A lysine on one of the target's helices is the landmark of this site, with the starting binder gathered around both its side chain and its backbone. The target is a GIY-YIG endonuclease from Pezizomycotina, possibly a single domain of it, and the binder is a 69-residue minibinder with three helices. All structures and outcomes here are computed, not measured, so real binding may differ.

Target: MSNGGSISPVKKYNNAELLKSTILSENRNKPGIYRWVNNLNNNTYIGSGANLAKRLGDYYNESELVRNPRPIHLALLKYEHANFTLEILEYCSKDMLIEREQYYLDLLNPEYNILKHAYSLLGYKHSEENIAKFKLKKISPSGSSEPWVAARRRT

Starting binder: MSEGYTPKEQEIMDKNYARGFKAIEDLFGPDERLKKYLSEEQQEDAIDYLYDQIDKVVEFLVYQERAKQ

Here is the predicted structure of the unmutated complex.
Amino acid sequence: MSNGGSISPVKKYNNAELLKSTILSENRNKPGIYRWVNNLNNNTYIGSGANLAKRLGDYYNESELVRNPRPIHLALLKYEHANFTLEILEYCSKDMLIEREQYYLDLLNPEYNILKHAYSLLGYKHSEENIAKFKLKKISPSGSSEPWVAARRRT
Amino acid sequence: MSEGYTPKEQEIMDKNYARGFKAIEDLFGPDERLKKYLSEEQQEDAIDYLYDQIDKVVEFLVYQERAKQ
Repeated sequence: MSNGGSISPVKKYNNAELLKSTILSENRNKPGIYRWVNNLNNNTYIGSGANLAKRLGDYYNESELVRNPRPIHLALLKYEHANFTLEILEYCSKDMLIEREQYYLDLLNPEYNILKHAYSLLGYKHSEENIAKFKLKKISPSGSSEPWVAARRRT
Repeated sequence: MSEGYTPKEQEIMDKNYARGFKAIEDLFGPDERLKKYLSEEQQEDAIDYLYDQIDKVVEFLVYQERAKQ
């Protein structure tokens, strides 16, 4: 098996809570590819941003994490920022963001990226249709007696 | 039609469902840490949404593999 996890980030911030100000100040107006690493279980998330500081700042907005329950958002709520390392995998031009993000997604297969393709394709963006399904879905009875078993029935 | 999937297609399905379900189990395990931020209702909605996304990703990847045939 290849050693596919052998990636050297250009920046590594080993406590995303303590180093929040440093992360945001050092990455202002820089485009690039980043990786969130859960230090407790080694699960990761890969993303990109045209302005990394602005994109990374959204991950510290608790209201946004709660309202938009993406796997990485839920992980940050559950495990807390202090237990995450933030890495900058590379700085690259804005024109290359989609291609470079896809490269790392294919290479690293990160656990918190359920959709493996970079979001610029209409079919896998969180479309208005997908968001409407989430908002319109009626609530199961409270006090659910079943943990996560129902998913096998959705097809 | 269980024989509708080639061995390569079945490999794609197995790998990606396993990845998706493992992420959901990690996030929504039996602990109560998310309950501080998300009601049981919100968690159920998020789980349903994530399962839908997993199904769509698997379907897309299988269709891509079939397009090579």

That lysine is the target's K78. Every substitution is made in the binder, and each mutant is compared with the template, the best design so far.

## Mutant 1

Q: Binder D26 hydrogen-bonds to target N41, Y79, Y112 and the K78 backbone. L34 rests on target K78, I54 on target I114, and D52 has no steady partner. What does D26→M + L34→Q + D52→E + I54→M do?

A: The calculation strongly disfavors it and finds no reliable pose. Methionine cannot replace aspartate's side-chain hydrogen bonds, a plausible cause, but no single substitution can be blamed.

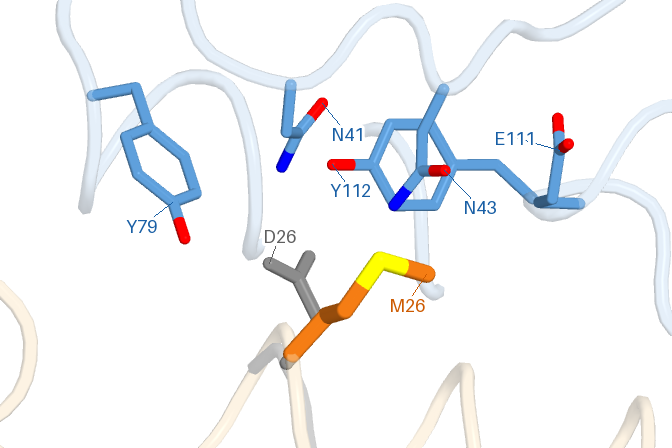
D26→M laid onto the template's pose near target N41, Y79 and Y112, with the old side chain gray, the new one orange and target residues blue. The close-ups each come from a single predicted structure, whose polar contacts are dashed; the text goes by what most predictions agree on, which may be fewer bonds.

## Mutant 2

Q: R19, in helix 1, lies against target N109 and hydrogen-bonds to it. How does R19→I fare?

A: It is disfavored, and its placement becomes uncertain. Isoleucine is shorter and has no side-chain donor, so the lost hydrogen bond probably matters.

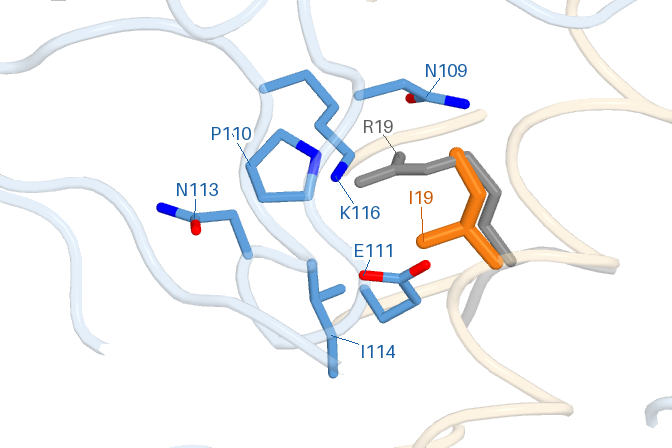
R19→I with target N109, P110 and E111.

## Mutant 3

Q: K56, in helix 3, only grazes target Y124. What comes of reversing its charge with K56→E?

A: The calculation favors it, and E56 enters the template. The binder shifts, and E56 just brushes target F134. A negative charge may suit this lysine-rich target, though the contacts do not explain the gain.

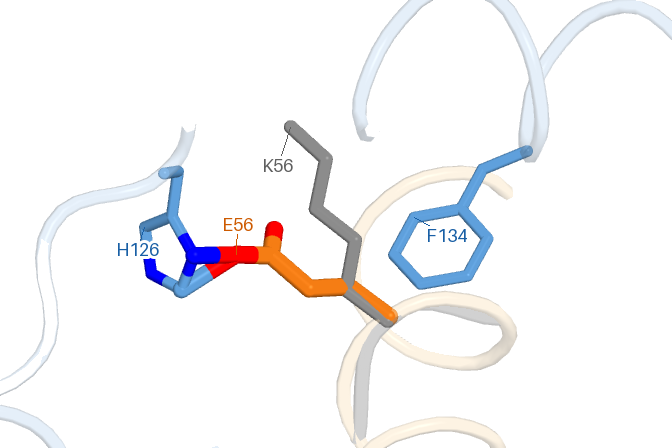
K56→E near target H126 and F134, with the old binder laid onto the new pose.

## Mutant 4

Q: Y51, in helix 3, now leans on target W148. What is the effect of Y51→F, which removes its hydroxyl?

A: The calculation is indifferent, so Y51 stays. In the shifted pose F51 has no lasting partner, suggesting that the W148 contact contributes little here.

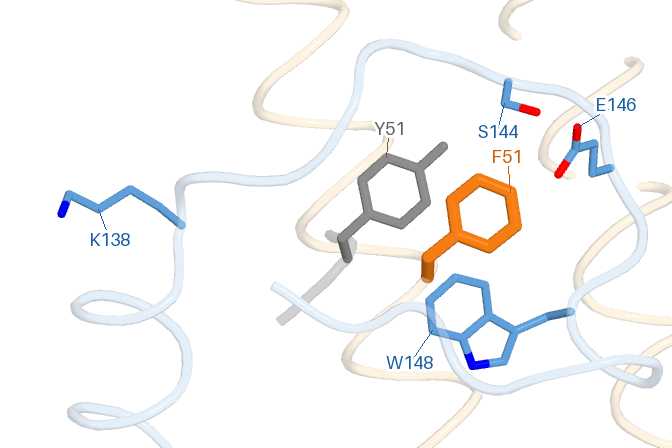
Y51→F with target K138, E146 and W148.

## Mutant 5

Q: Binder E56 lightly touches target F134. What happens with E56→Q, similar in shape but neutral?

A: This mutant is strongly disfavored, with no dependable pose. Glutamate outdoes both lysine and glutamine, so the negative charge itself seems useful. The contacts do not explain why glutamine loses the pose when lysine held one.

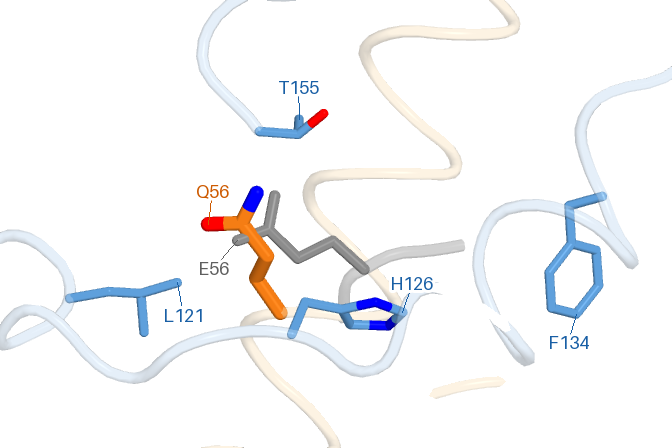
E56→Q with target L121, H126 and F134.

## Mutant 6

Q: L50, in helix 3, sits against target P71. How is L50→Y received?

A: It is favored, and Y50 joins the template. As the pose adjusts, tyrosine keeps P71, reaches target L74 and hydrogen-bonds to the backbone of target P69. It likely suits this loop because the ring covers nonpolar surface while the hydroxyl meets exposed backbone.

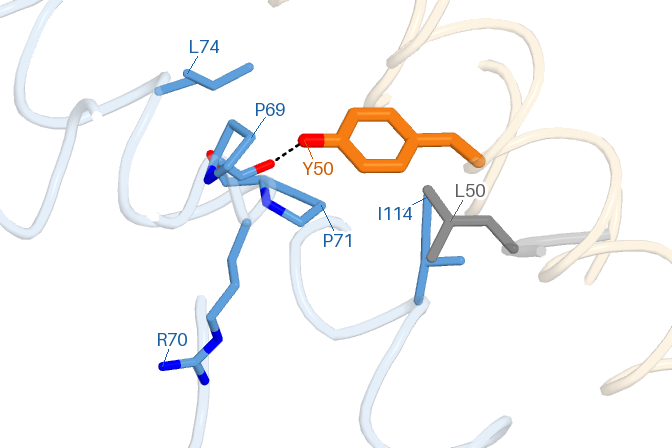
L50→Y with target P69, R70, P71 and L74.

## Mutant 7

Q: A46, a turn earlier in helix 3, makes no steady contact. What does A46→I bring?

A: The calculation favors this mutant, and I46 is carried forward. Isoleucine meets target P69 and L74, probably filling nonpolar space beyond alanine's reach. The accompanying shift parts binder A23 from target E111, Y49 from target L115 and Y50 from target L74.

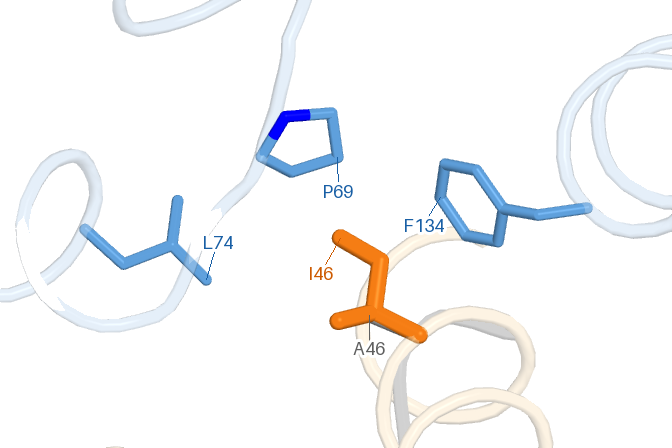
A46→I near target P69, L74 and F134, with the old binder laid onto the new pose.

## Mutant 8

Q: E41, in helix 3, has no regular target partner. What follows from the charge reversal E41→R?

A: The calculation shows no real preference, and E41 remains. The pose moves and binder L27 picks up target Y112, but R41 stays clear of the target, presumably why its charge matters little.

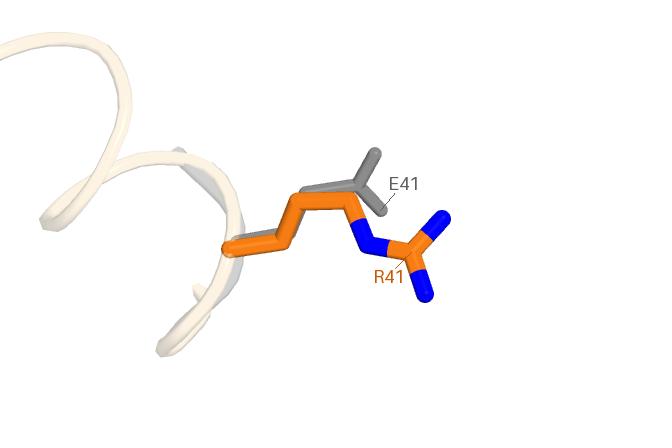
E41→R, with the old binder laid onto the new pose and no target residue close enough to draw.

## Mutant 9

Q: Binder I46 nestles against target P69 and L74. How does the larger side chain of I46→F compare?

A: It is disfavored. F46 keeps P69 but trades L74 for target W148, and the shift separates binder Y37 from target E62. With isoleucine ahead of both alanine and phenylalanine, this space appears to suit a medium-sized hydrophobic group.

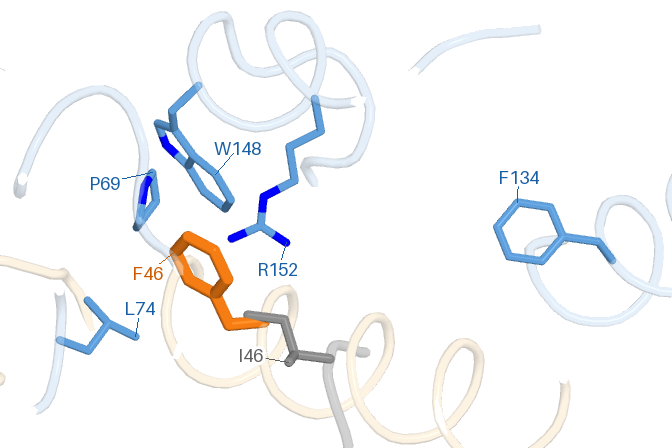
I46→F with target P69, L74 and W148.

## Mutant 10

Q: Y49, in helix 3, makes only glancing contact with target L115. What does Y49→S change?

A: It is neither favored nor disfavored, so Y49 stays. The pose shifts and serine finds no steady partner, suggesting that the tyrosine ring was adding little.

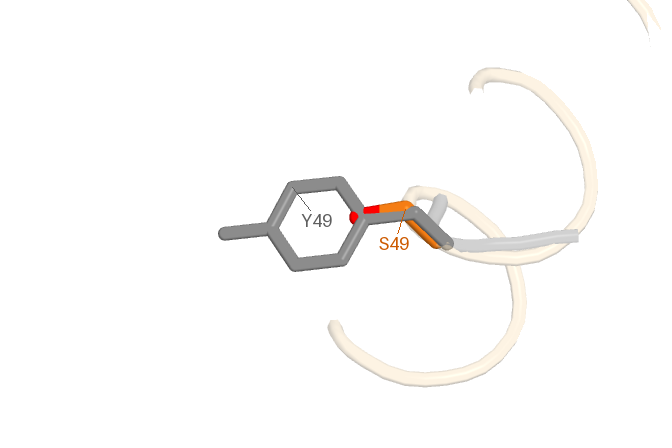
Y49→S, with the old binder laid onto the new pose and no target residue near enough to show.

## Mutant 11

Q: L34, in helix 2, rests on target L74 and K78. What is the verdict on L34→M?

A: The calculation disfavors it. Methionine touches the same residues, but the binder moves and its Y37 loses target E62 and V66. Branched leucine may seat this helix better than flexible methionine does.

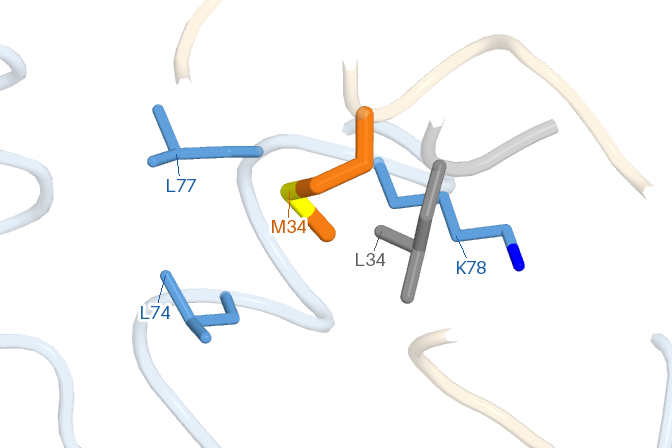
L34→M with target L74, L77 and K78.

## Mutant 12

Q: D45, in helix 3, has no consistent contact. Where does D45→T lead?

A: The result is about level, and D45 is retained. T45 skims target K137, K138 and I139, while the shift brings binder A23 onto target E111 and I114. These additions are apparently too light to matter.

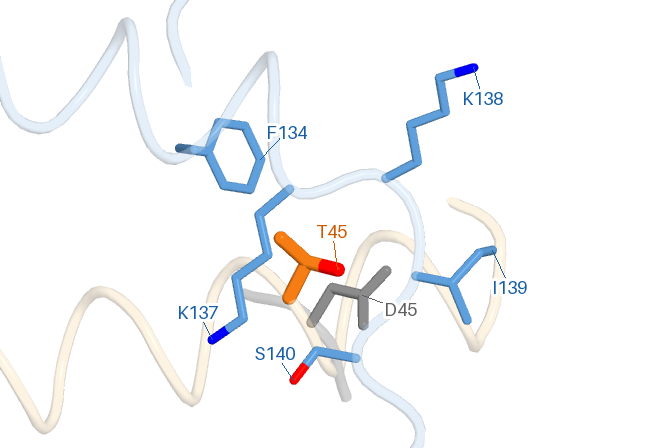
D45→T with target K137, K138 and I139.

## Mutant 13

Q: F60, late in helix 3, currently lies on target L122. What does adding a hydroxyl through F60→Y do?

A: The calculation rates the two alike, so F60 stays. In the shifted pose Y60 lies on target S120 and L121 without forming a hydrogen bond. Either ring seems adequate at this edge.

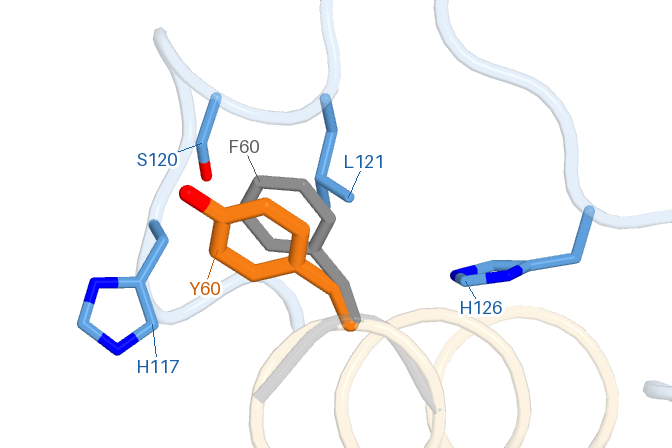
F60→Y near target S120 and L121, with the old binder laid onto the new pose.

## Mutant 14

Q: L27, in helix 1, fits against target P71, L74 and A75, and has a backbone hydrogen bond to target K78. How does L27→H turn out?

A: It is strongly disfavored. Histidine lies instead against target N43, E111 and Y112, and binder K15 and R19 lose packing on the target's N109–E111 stretch. The new pose has gains, including a salt bridge from binder D31 to target K78, but they do not compensate. A polar ring probably fits poorly on leucine's hydrophobic patch.

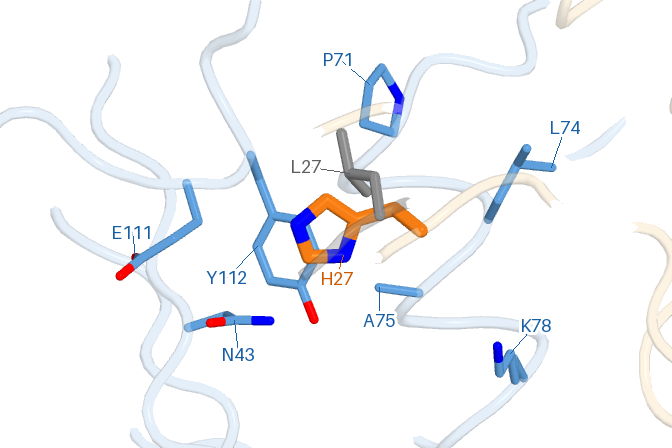
L27→H with target P71, L74, A75 and Y112.

## Mutant 15

Q: Binder A23, Y49 and V57 only brush target E111, L115 and I114, respectively, and Y51 now has no steady partner. What results from A23→L + Y49→W + Y51→F + V57→E?

A: The calculation favors the set, and all four enter the template. L23 meets target P71, Y112 and I114, W49 covers target P69 and R70, and F51 reaches target W148. E57 rests on target L115 and hydrogen-bonds to target H117 and the K116 backbone. With the shift, binder R19 and Y50 gain hydrogen bonds to the backbones of target N109 and R70, respectively, though binder K15 and R19 lose some packing.

Wider nonpolar coverage and new polar links probably help, but the credit cannot be divided. Y51→F alone made no difference on an earlier template.

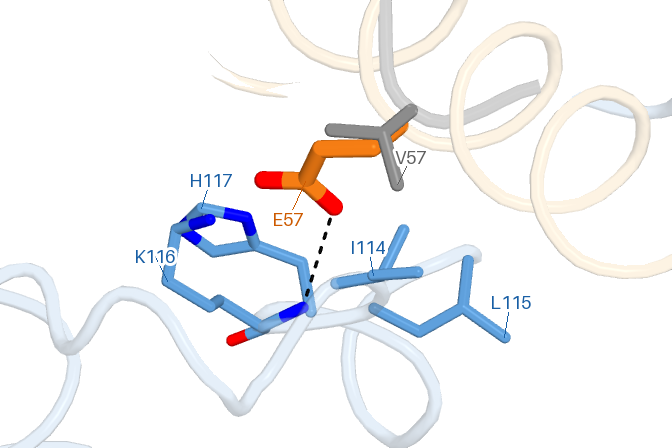
V57→E near target L115, K116 and H117, with the old binder laid onto the new pose.

## Mutant 16

Q: Binder Y5, in a loop, and D52 have no steady contact, E44 grazes target P147, and D55 lies on target F134. What about Y5→H + E44→I + D52→Y + D55→W?

A: The calculation sees little difference, and the template stands. Y52 and W55 both lie on target F134, while H5 and I44 find no lasting partner. The pose shifts and binder W49 loses target R70, so gains and losses may cancel.

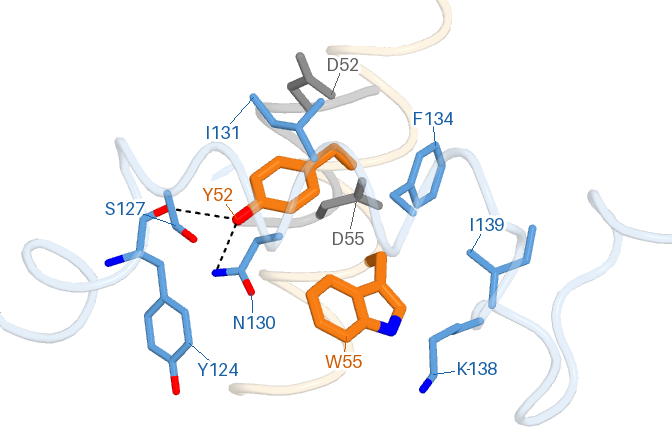
D52→Y + D55→W with target N130, I131 and F134.

## The resulting design

Mutant 15 is the best overall, carrying A23→L + A46→I + Y49→W + L50→Y + Y51→F + K56→E + V57→E. The calculation strongly favors it over the start and models its interface with confidence.

Final binder: MSEGYTPKEQEIMDKNYARGFKLIEDLFGPDERLKKYLSEEQQEDIIDWYFDQIDEEVEFLVYQERAKQ

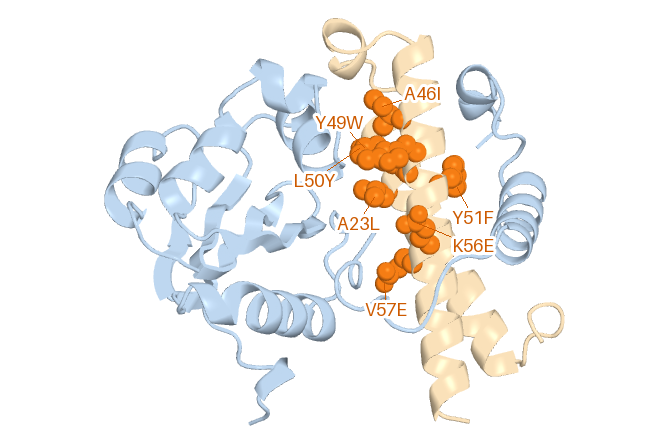
The whole final complex, with the target pale blue, the binder pale orange and side chains that differ from the start as orange spheres.

## What this target wants

The predictions favor hydrophobic coverage of target P69, P71, L74 and A75 and the flank of K78. On the binder, that means leucine at 27 and 34, medium-sized isoleucine at 46, and tyrosine at 50, whose hydroxyl can reach the target backbone. Binder L23 and W49 extend this coverage, although they were tried only within a group.

Around that core, the predictions favor arginine at binder position 19, facing target N109, and glutamate at 56, beside target L115 and H126. Binder D26 and E57 add modelled hydrogen bonds, but neither was tested alone. Binder positions 41, 45 and 60 tolerate the alternatives tried.

The calculation argues against histidine at 27, methionine at 34, phenylalanine at 46, isoleucine at 19, and lysine or glutamine at 56. Extra contacts alone do not ensure stronger predicted binding, especially when a substitution moves the binder off contacts it already has.